# Minibinder substitutions against ScpB

The target is the SMC-Scp complex subunit ScpB from Bacillota.

Target sequence: MNKDYVINLINAMLYANGEPITLSRFLQILEMEKEDFFEIMNEHIENLKKSKSGVLIRRVEDAYQMCTNPLYFTTVRQLFEKKKTETLSRAAYETLAIIAYNKEATRAKIEAIRGNSDSPLKTLLERGLIIEAGRLEAPGRPVLYKPAEEFYRAFDVSALDELIPLDNFDEEPEEESSETNDNQQLSE

Starting binder sequence: SSEFTKKFNEFADKIGEEELMKIVEEIANNPEKAIEILKKIAKKWYEELIEGGVDDRDANIIVAAIVLTIRYLVTKKKEEEEEEQ

Backbone model:
């Protein structure tokens, strides 16, 4: 096979698969010797970088993956941000604020404040705005939720303290001056 | 619907979408002042909630929910402007 034809096959295979393709899988399908494949693939990878291509190929361990060129990150991320920035309900903002204010919270804690939270919790999990942060050491071992890394990006927040800029209210913090209660930060 | 949710919805309705979007526009046009703007507004809203009889915990969480709404909309607006370039 000529070099250009192989390059086009590599691109088509990586695009169609969407996930990394192992070296052995490439060699099997293309019926190529390892050294011939490396020569073509390494040249192709370098040419994609030099031409400022919209897509790059990177090697991760023994596999190759197509990815977007970071030069175009601002534009490309809008595809994902639009999907993740569908309108959030008031219930979702309310629930997210409860979790962020407490830094982490169980379903029971959230529901004690706002009531039934099945739907907003599902939405926040699906959008990747919260994660399950483990389980509270209490009867039933309930799941703890906390803001995910995507939360900080989506809301342009570097720390939870920035979310609630109320430092001018002169309230004494409820810190570890009292005895701890079963890993709970706030009382009802 | 809980008492907290009623307080939150009533206060959010009092502010209104038009006022909310004016704040979003101001922050989007002055990103370096975002923290300053949000601190001033959060303090004002917290004090209004306290004067209206909302307890401290609920007032803080209601303010946080509205600040989160503003921050989300600012991020969305910024992304839309970058798309148009």
């Amino acid at each position: 096979m000529n070099k250009d034809y192989v390059i086009n096959l590599i691109n088509a295979m990586l695009y169609a698969n969407g996930e990394p393709i192992t070296l052995s899988r490439f060699l099997q399908i293309l019926e190529m010797e390892k050294e011939d494949f490396f020569e073509i693939m390494n040249e192709h990878i370098e040419n994609l970088k030099k031409s400022k291509s919209g897509v790059l190929i990177r090697r991760v361990e023994d596999a190759y993956q197509m990815c977007t060129n970071p030069l175009y990150f601002t534009t490309v991320r809008q595809l994902f941000e639009k999907k993740k920035t569908e309108t959030l309900s008031r219930a979702a903002y309310e629930t997210l604020a409860i979790i962020a204010y407490n830094k982490e919270a169980t379903r029971a804690k959230i529901e004690a404040i706002r009531g039934n939270s099945d739907s907003p919790l599902k939405t926040l999990l699906e959008r990747g705005l919260i994660i399950e942060a483990g389980r509270l050491e209490a009867p039933g071992r309930p799941v703890l939720y906390k803001p995910a890394e995507e939360f900080y990006r989506a809301f342009d927040v570097s720390a939870l303290d920035e979310l609630i800029p109320l430092d001018n209210f002169d309230e004494e913090p409820e810190e570890e001056s009292s005895e701890t209660n079963d890993n709970q930060q706030l009382s009802e | 619907s809980s008492e907290f949710t009623k307080k939150f919805n009533e206060f959010a309705d009092k502010i209104g979408e038009e006022e909310l979007m004016k704040i979003v526009e101001e922050i989007a046009n002055n990103p370096e002042k975002a923290i300053e703007i949000l601190k001033k507004i959060a303090k004002k809203w917290y004090e209004e909630l306290i004067e209206g009889g909302v307890d401290d915990r609920d007032a803080n969480i209601i303010v946080a929910a509205i600040v989160l709404t503003i921050r989300y909309l600012v991020t969305k607006k910024k992304e839309e402007e970058e798309e148009e370039q």

All structures and binding outcomes here are predictions, with no affinity measurements behind them.

## Helix 1 and the hydrophobic face of helix 4

The first candidate combined F8R, E79K and E83S. In the binder, Phe8 rested against target Arg90 and Glu94, Glu79 formed a salt bridge with target Arg153, and Glu83 had no lasting partner. It scored far below the starting design, and no reliable complex was predicted. Positive charges introduced near target arginines may have been repelled.

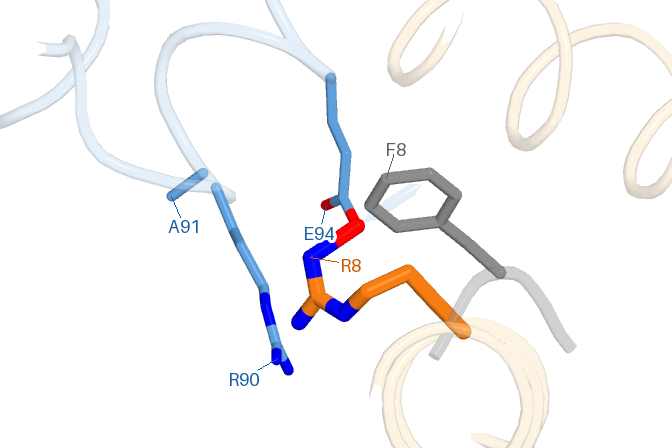
F8R near target Arg90, Ala91 and Glu94, with the old side chain gray, the new one orange and target residues blue. Dashes in these pictures mark polar contacts in a single prediction; some don't hold up in repeat predictions, and the text doesn't count them.

V67A shortened a binder valine that only grazed target Leu163. The calculation strongly disfavored it. Ala67 made no persistent contact, the binder shifted, and its Asn9 lost a hydrogen bond to target Arg90. So marginal a contact hardly explains so large an effect.

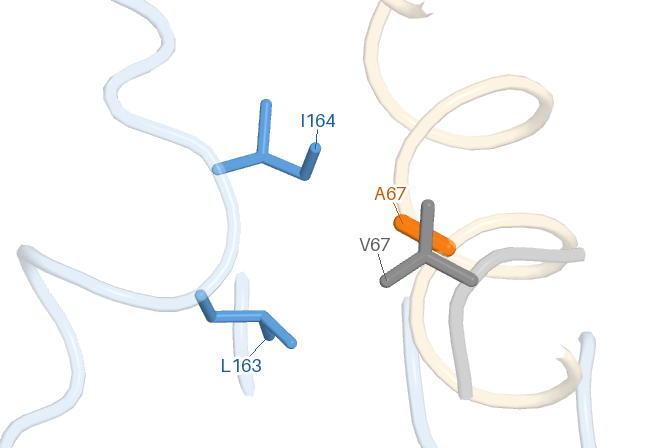
V67A beside target Leu163 and Ile164.

N60K and E79L replaced the binder's Asn60, which lay against target Tyr101, and Glu79, the partner of target Arg153. The pair was predicted to diminish binding sharply. Lys60 reached target Leu166 and Phe169 and formed a salt bridge with Asp170, but Leu79 engaged nothing. Losing the Arg153 bridge may have outweighed those additions, although neither substitution was tested alone.

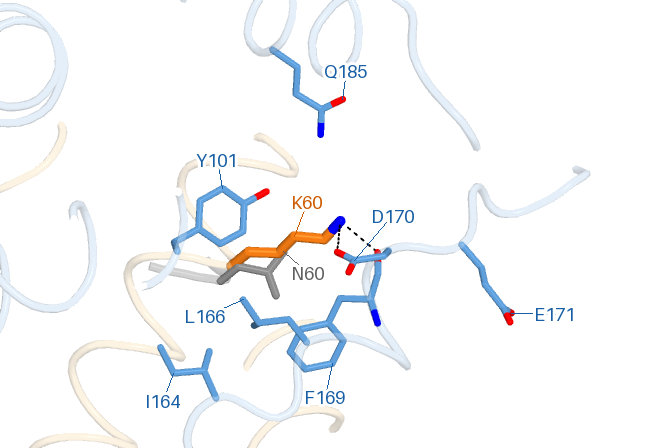
N60K with target Tyr101, Leu166, Phe169, Asp170 and nearby residues.

F4L changed a helix 1 residue that sat against target Glu94 and Ile113. It outperformed the starting design in silico and became the current lead. Leu4 kept both contacts, while binder Thr5 gained a backbone hydrogen bond to target Glu94 and binder Ala65 met target Tyr93. The smaller side chain probably let the helices settle more comfortably.

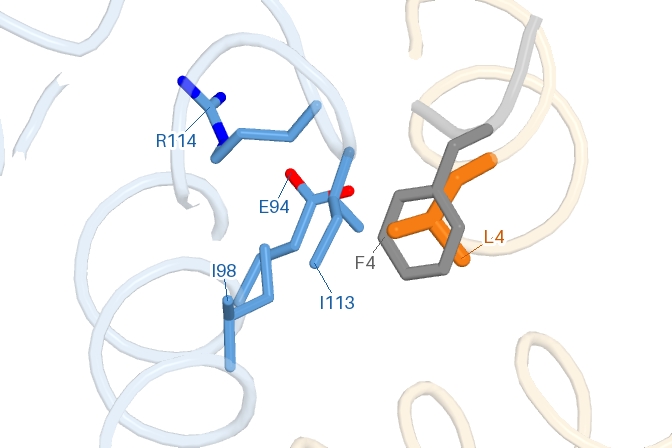
F4L among target Glu94, Ile98, Ile113 and Arg114.

The next candidate carried S1E, I61V and R71Q. Binder Ser1 made a backbone hydrogen bond with target Ile113, and Ile61 touched target Ile98 and Tyr101. Arg71 lay along target Phe155 and Val157, bonded to the backbone of Phe155 and Asp156, and paired with Glu162. The candidate scored far below the current lead. In a shifted pose, Glu1 had no partner, Val61 lost Tyr101, and Gln71 retained only Phe155 packing and the Asp156 bond. Shorter side chains and the missing salt bridge plausibly loosened helix 4.

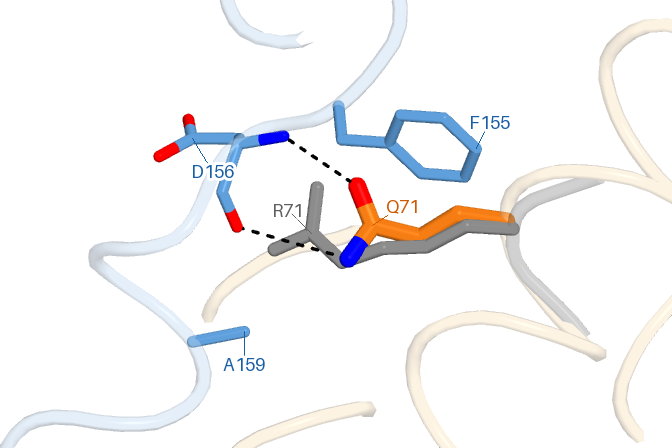
R71Q near target Phe155, Asp156 and Ala159, with the old binder laid onto the new pose.

S1N, R57G and E80P altered binder Ser1, bonded to target Ile113; Arg57, resting on target Tyr101 and Ile113; and Glu80, close to the like-charged target Glu86. The calculation heavily disfavored this set and could not place the binder with confidence. Glycine and proline both tend to destabilize helices, so helix 4 itself may have suffered.

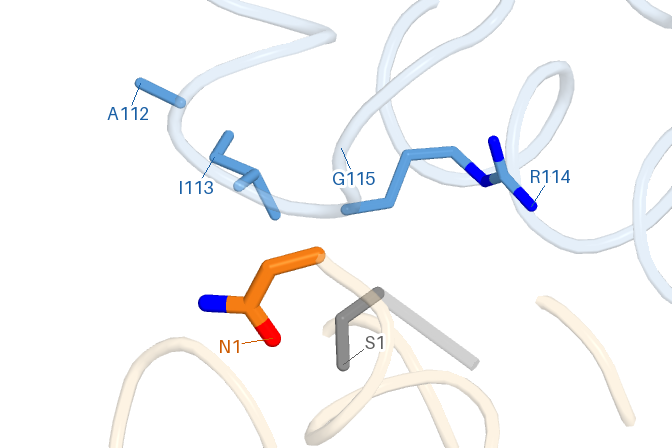
S1N beside target Ala112, Ile113, Arg114 and Gly115.

S1Y, N9S and E80R revisited binder Ser1 and Glu80, with those same neighbors, and replaced Asn9, which hydrogen-bonded to target Arg90. This candidate underperformed badly in silico. Ser9 touched Arg90 without the bond, Tyr1 and Arg80 found no stable partners, and the binder moved, drawing its Arg57 and Ile61 off target Tyr101. The lost hydrogen bonds may have mattered more than relieving repulsion near target Glu86.

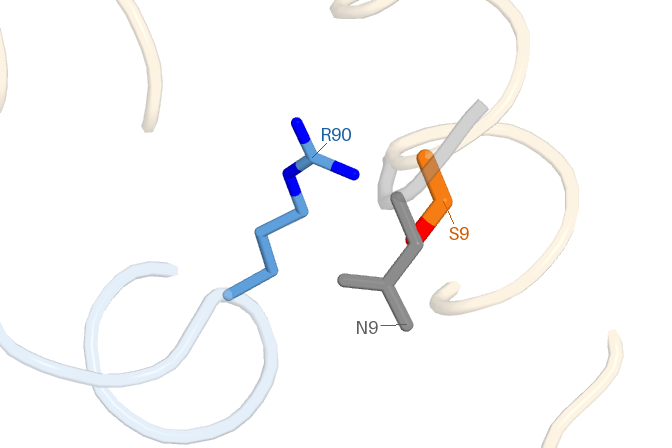
N9S next to target Arg90.

## Around target Tyr93, Tyr101 and Pro165

T69I and E84A changed binder Thr69, which leaned on target Tyr93, and Glu84, which made no regular contact. Together they were predicted to boost binding, and both entered the current lead. Ile69 stayed on Tyr93, Ala84 remained free, and binder helix 3 gained contacts with target Pro165 and Leu166. Isoleucine may suit the aromatic ring better than polar threonine, and both new residues favor helices, so the credit cannot be divided.

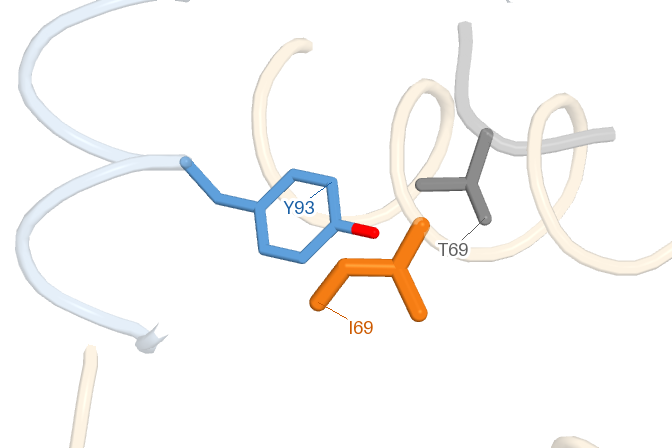
T69I against target Tyr93.

A42M and L68I followed. Binder Ala42 touched target Pro165, while Leu68 filled a pocket of target Tyr93, Leu96, Ala97, Phe151, Phe155 and Leu163. The candidate scored far below the current lead, with no dependable pose. Methionine may have crowded Pro165, or isoleucine, branched closer to the backbone, may have fitted the pocket poorly.

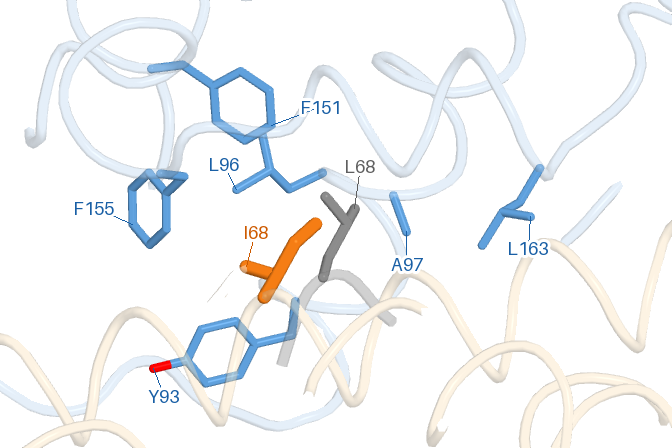
L68I among target Tyr93, Leu96, Ala97, Phe151, Phe155 and Leu163.

In a candidate with I61T, E79Y and E82Y, the original binder residues were Ile61 on target Ile98 and Tyr101, Glu79 on target Phe73 and Arg153, and Glu82 on target Leu71. It was disfavored by the calculation. The pose moved, Thr61 lost Tyr101, and Tyr79 touched target Pro70 and Phe73 without the salt bridge; Tyr82 kept Leu71. The aromatic packing apparently did not make up for these losses.

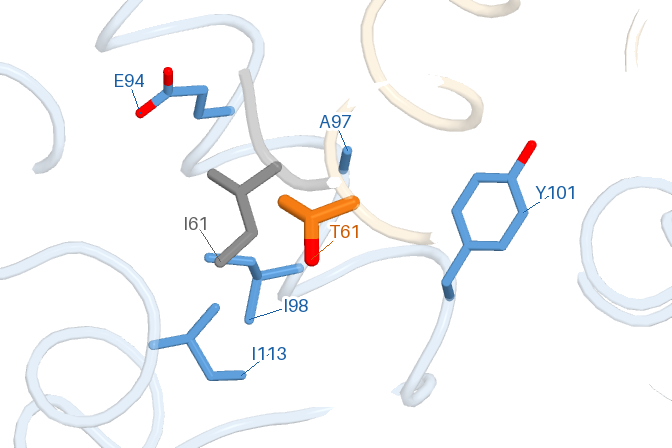
I61T with target Glu94, Ala97, Ile98, Tyr101 and Ile113.

N60Q lengthened the binder amide that touched target Tyr101 and Pro165. Predicted binding was essentially unchanged, and the current lead stayed. Gln60 kept Tyr101 but not Pro165, and binder Lys43 left target Leu166. Either amide seemed adequate here.

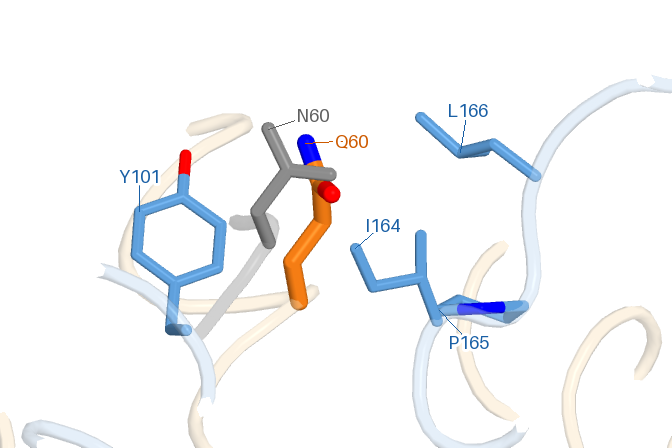
N60Q near target Tyr101, Ile164, Pro165 and Leu166.

F8I, A42E and T75F replaced binder Phe8 on target Arg90 and Glu94, Ala42 on target Pro165, and Thr75, which touched target Ala154 and bonded to its backbone. The set was predicted to diminish binding greatly, and its placement was uncertain. Loss of the ring at 8, charge against the proline, or bulk at 75 could each have contributed.

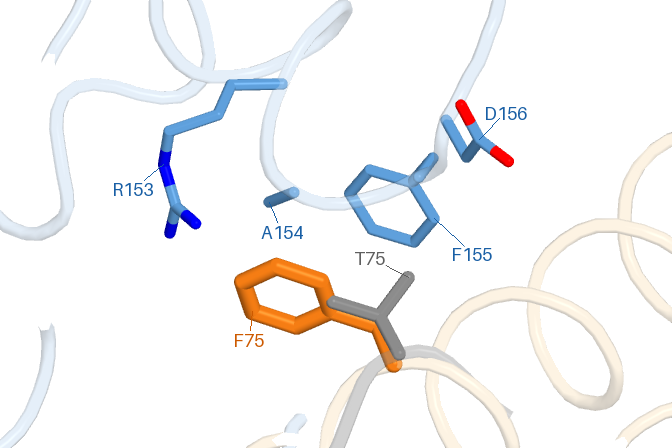
T75F near target Arg153, Ala154, Phe155 and Asp156, with the variant laid onto the earlier design's pose.

L4Y, N9S and K14S all fell in helix 1. Binder Leu4 now lay against target Glu94 and Ile98, Asn9 bonded to target Arg90 through both backbone and side chain, and Lys14 had no steady partner. The candidate fell far short of the current lead in silico. In the altered pose, Tyr4 lay on target Arg114 instead, Ser9 kept only its backbone bond, and Ser14 stayed free. As with phenylalanine, a ring at position 4 may have fitted less well than leucine.

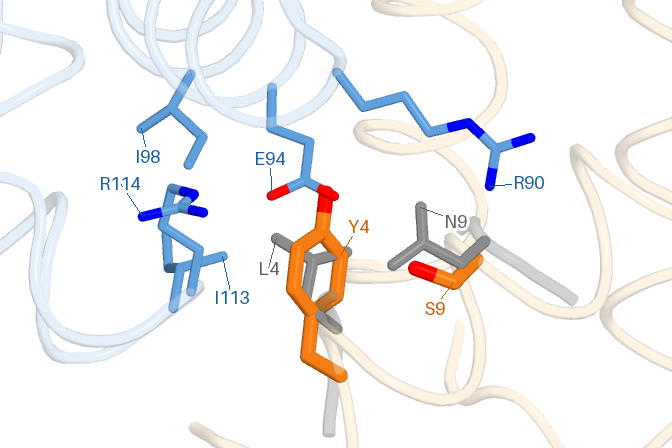
L4Y and N9S with target Arg90, Glu94, Ile98, Ile113 and Arg114.

## Target Leu163 and Phe155

N60Q returned alongside A64I and V67Q. Binder Asn60 touched target Tyr101 and Pro165, Ala64 skimmed target Ala97 and Leu163, and Val67 just reached Leu163. The calculation favored this combination, which became the current lead. Gln60 kept both contacts, Ile64 nestled against Ala97, Tyr101 and Leu163, and Gln67 both packed against Leu163 and bonded to its backbone. Since N60Q alone had been neutral, the gain probably came from filling space at 64, adding the bond at 67, or both.

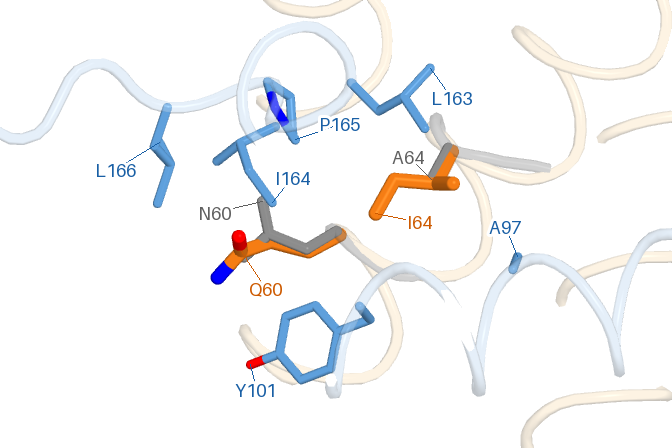
N60Q and A64I with target Ala97, Tyr101, Leu163, Ile164, Pro165 and Leu166.

Y72K, T75V and E82A changed binder Tyr72 on target Phe155, Thr75 at target Ala154, and Glu82 on target Leu71. The candidate scored about level with the current lead and was not adopted. Lys72 and Ala82 kept their partners, while Val75 traded the Ala154 contact and hydrogen bond for packing on Phe155. That bond therefore appeared dispensable in this combination.

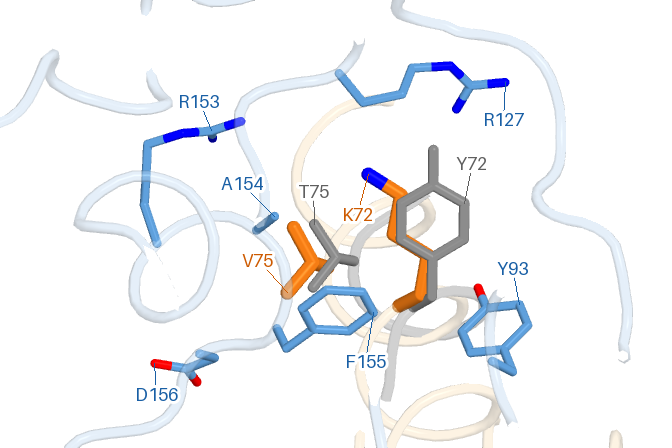
Y72K and T75V near target Tyr93, Arg127, Arg153, Ala154, Phe155 and Asp156.

I61P, V63E and R71Q altered binder Ile61 on target Ala97, Ile98 and Tyr101, Val63 on target Pro165, and Arg71, whose network from target Phe155 to Glu162 now included Leu163. They were predicted to diminish binding severely, and no credible pose emerged. A proline within helix 4, a charge on a nonpolar contact and the loss of the arginine were all plausible causes.

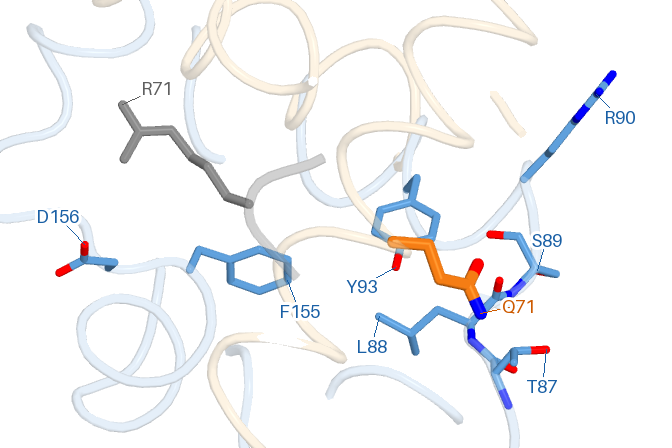
R71Q with target Tyr93, Phe155, Asp156 and nearby residues, the variant laid onto the earlier design's pose.

A12Q and Y72I replaced binder Ala12, which brushed target Arg90, and Tyr72, which rested on target Phe155. The calculation showed no clear preference, so the current lead was retained. Gln12 hydrogen-bonded to Arg90, and Ile72 touched target Tyr93, Ala154 and Phe155. Binder Asn9 lost its backbone bond to Arg90, which may have offset these gains.

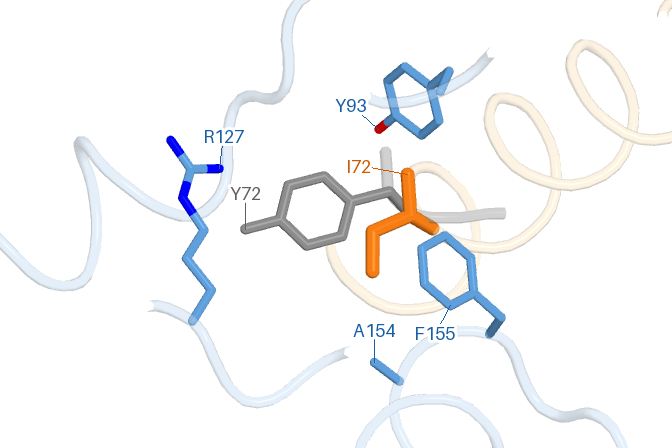
Y72I among target Tyr93, Arg127, Ala154 and Phe155.

## The resulting interface

The best design carried F4L, N60Q, A64I, V67Q, T69I and E84A. It scored far above the starting binder, with a confidently predicted interface.

Final binder sequence: SSELTKKFNEFADKIGEEELMKIVEEIANNPEKAIEILKKIAKKWYEELIEGGVDDRDAQIIVIAIQLIIRYLVTKKKEEEEEAQ

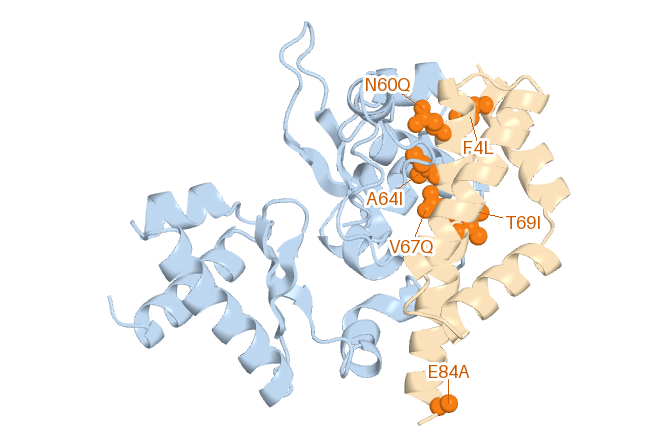
The final complex, with the target pale blue, the binder pale orange and side chains that differ from the start as orange spheres.

The predictions favor an aliphatic core on binder helix 4: Leu68 in the pocket by target Phe151 and Phe155, Ile61 and Ile64 against target Ala97 and Tyr101, and Ile69 on target Tyr93. On helix 1 they favor leucine over an aromatic residue at position 4, with Phe8 retained against target Arg90 and Glu94.

Around that core, the favored designs had polar side chains with specific partners. Binder Gln67 bonded to the backbone of target Leu163, Arg71 reached target Asp156 and Glu162, Glu79 paired with target Arg153, and Asn9 and Asp13 engaged target Arg90. Binder position 60 accepted either amide, 72 took lysine or isoleucine, and 75 took valine, all with little predicted change.

The calculations argue against alanine at binder position 67. They also caution against smaller residues at 61, replacing Ser1, Asn9, Arg71 or Glu79, bulk or charge facing target Pro165, and glycine or proline in helix 4. Those cautions come from combined substitutions, so each is less certain individually.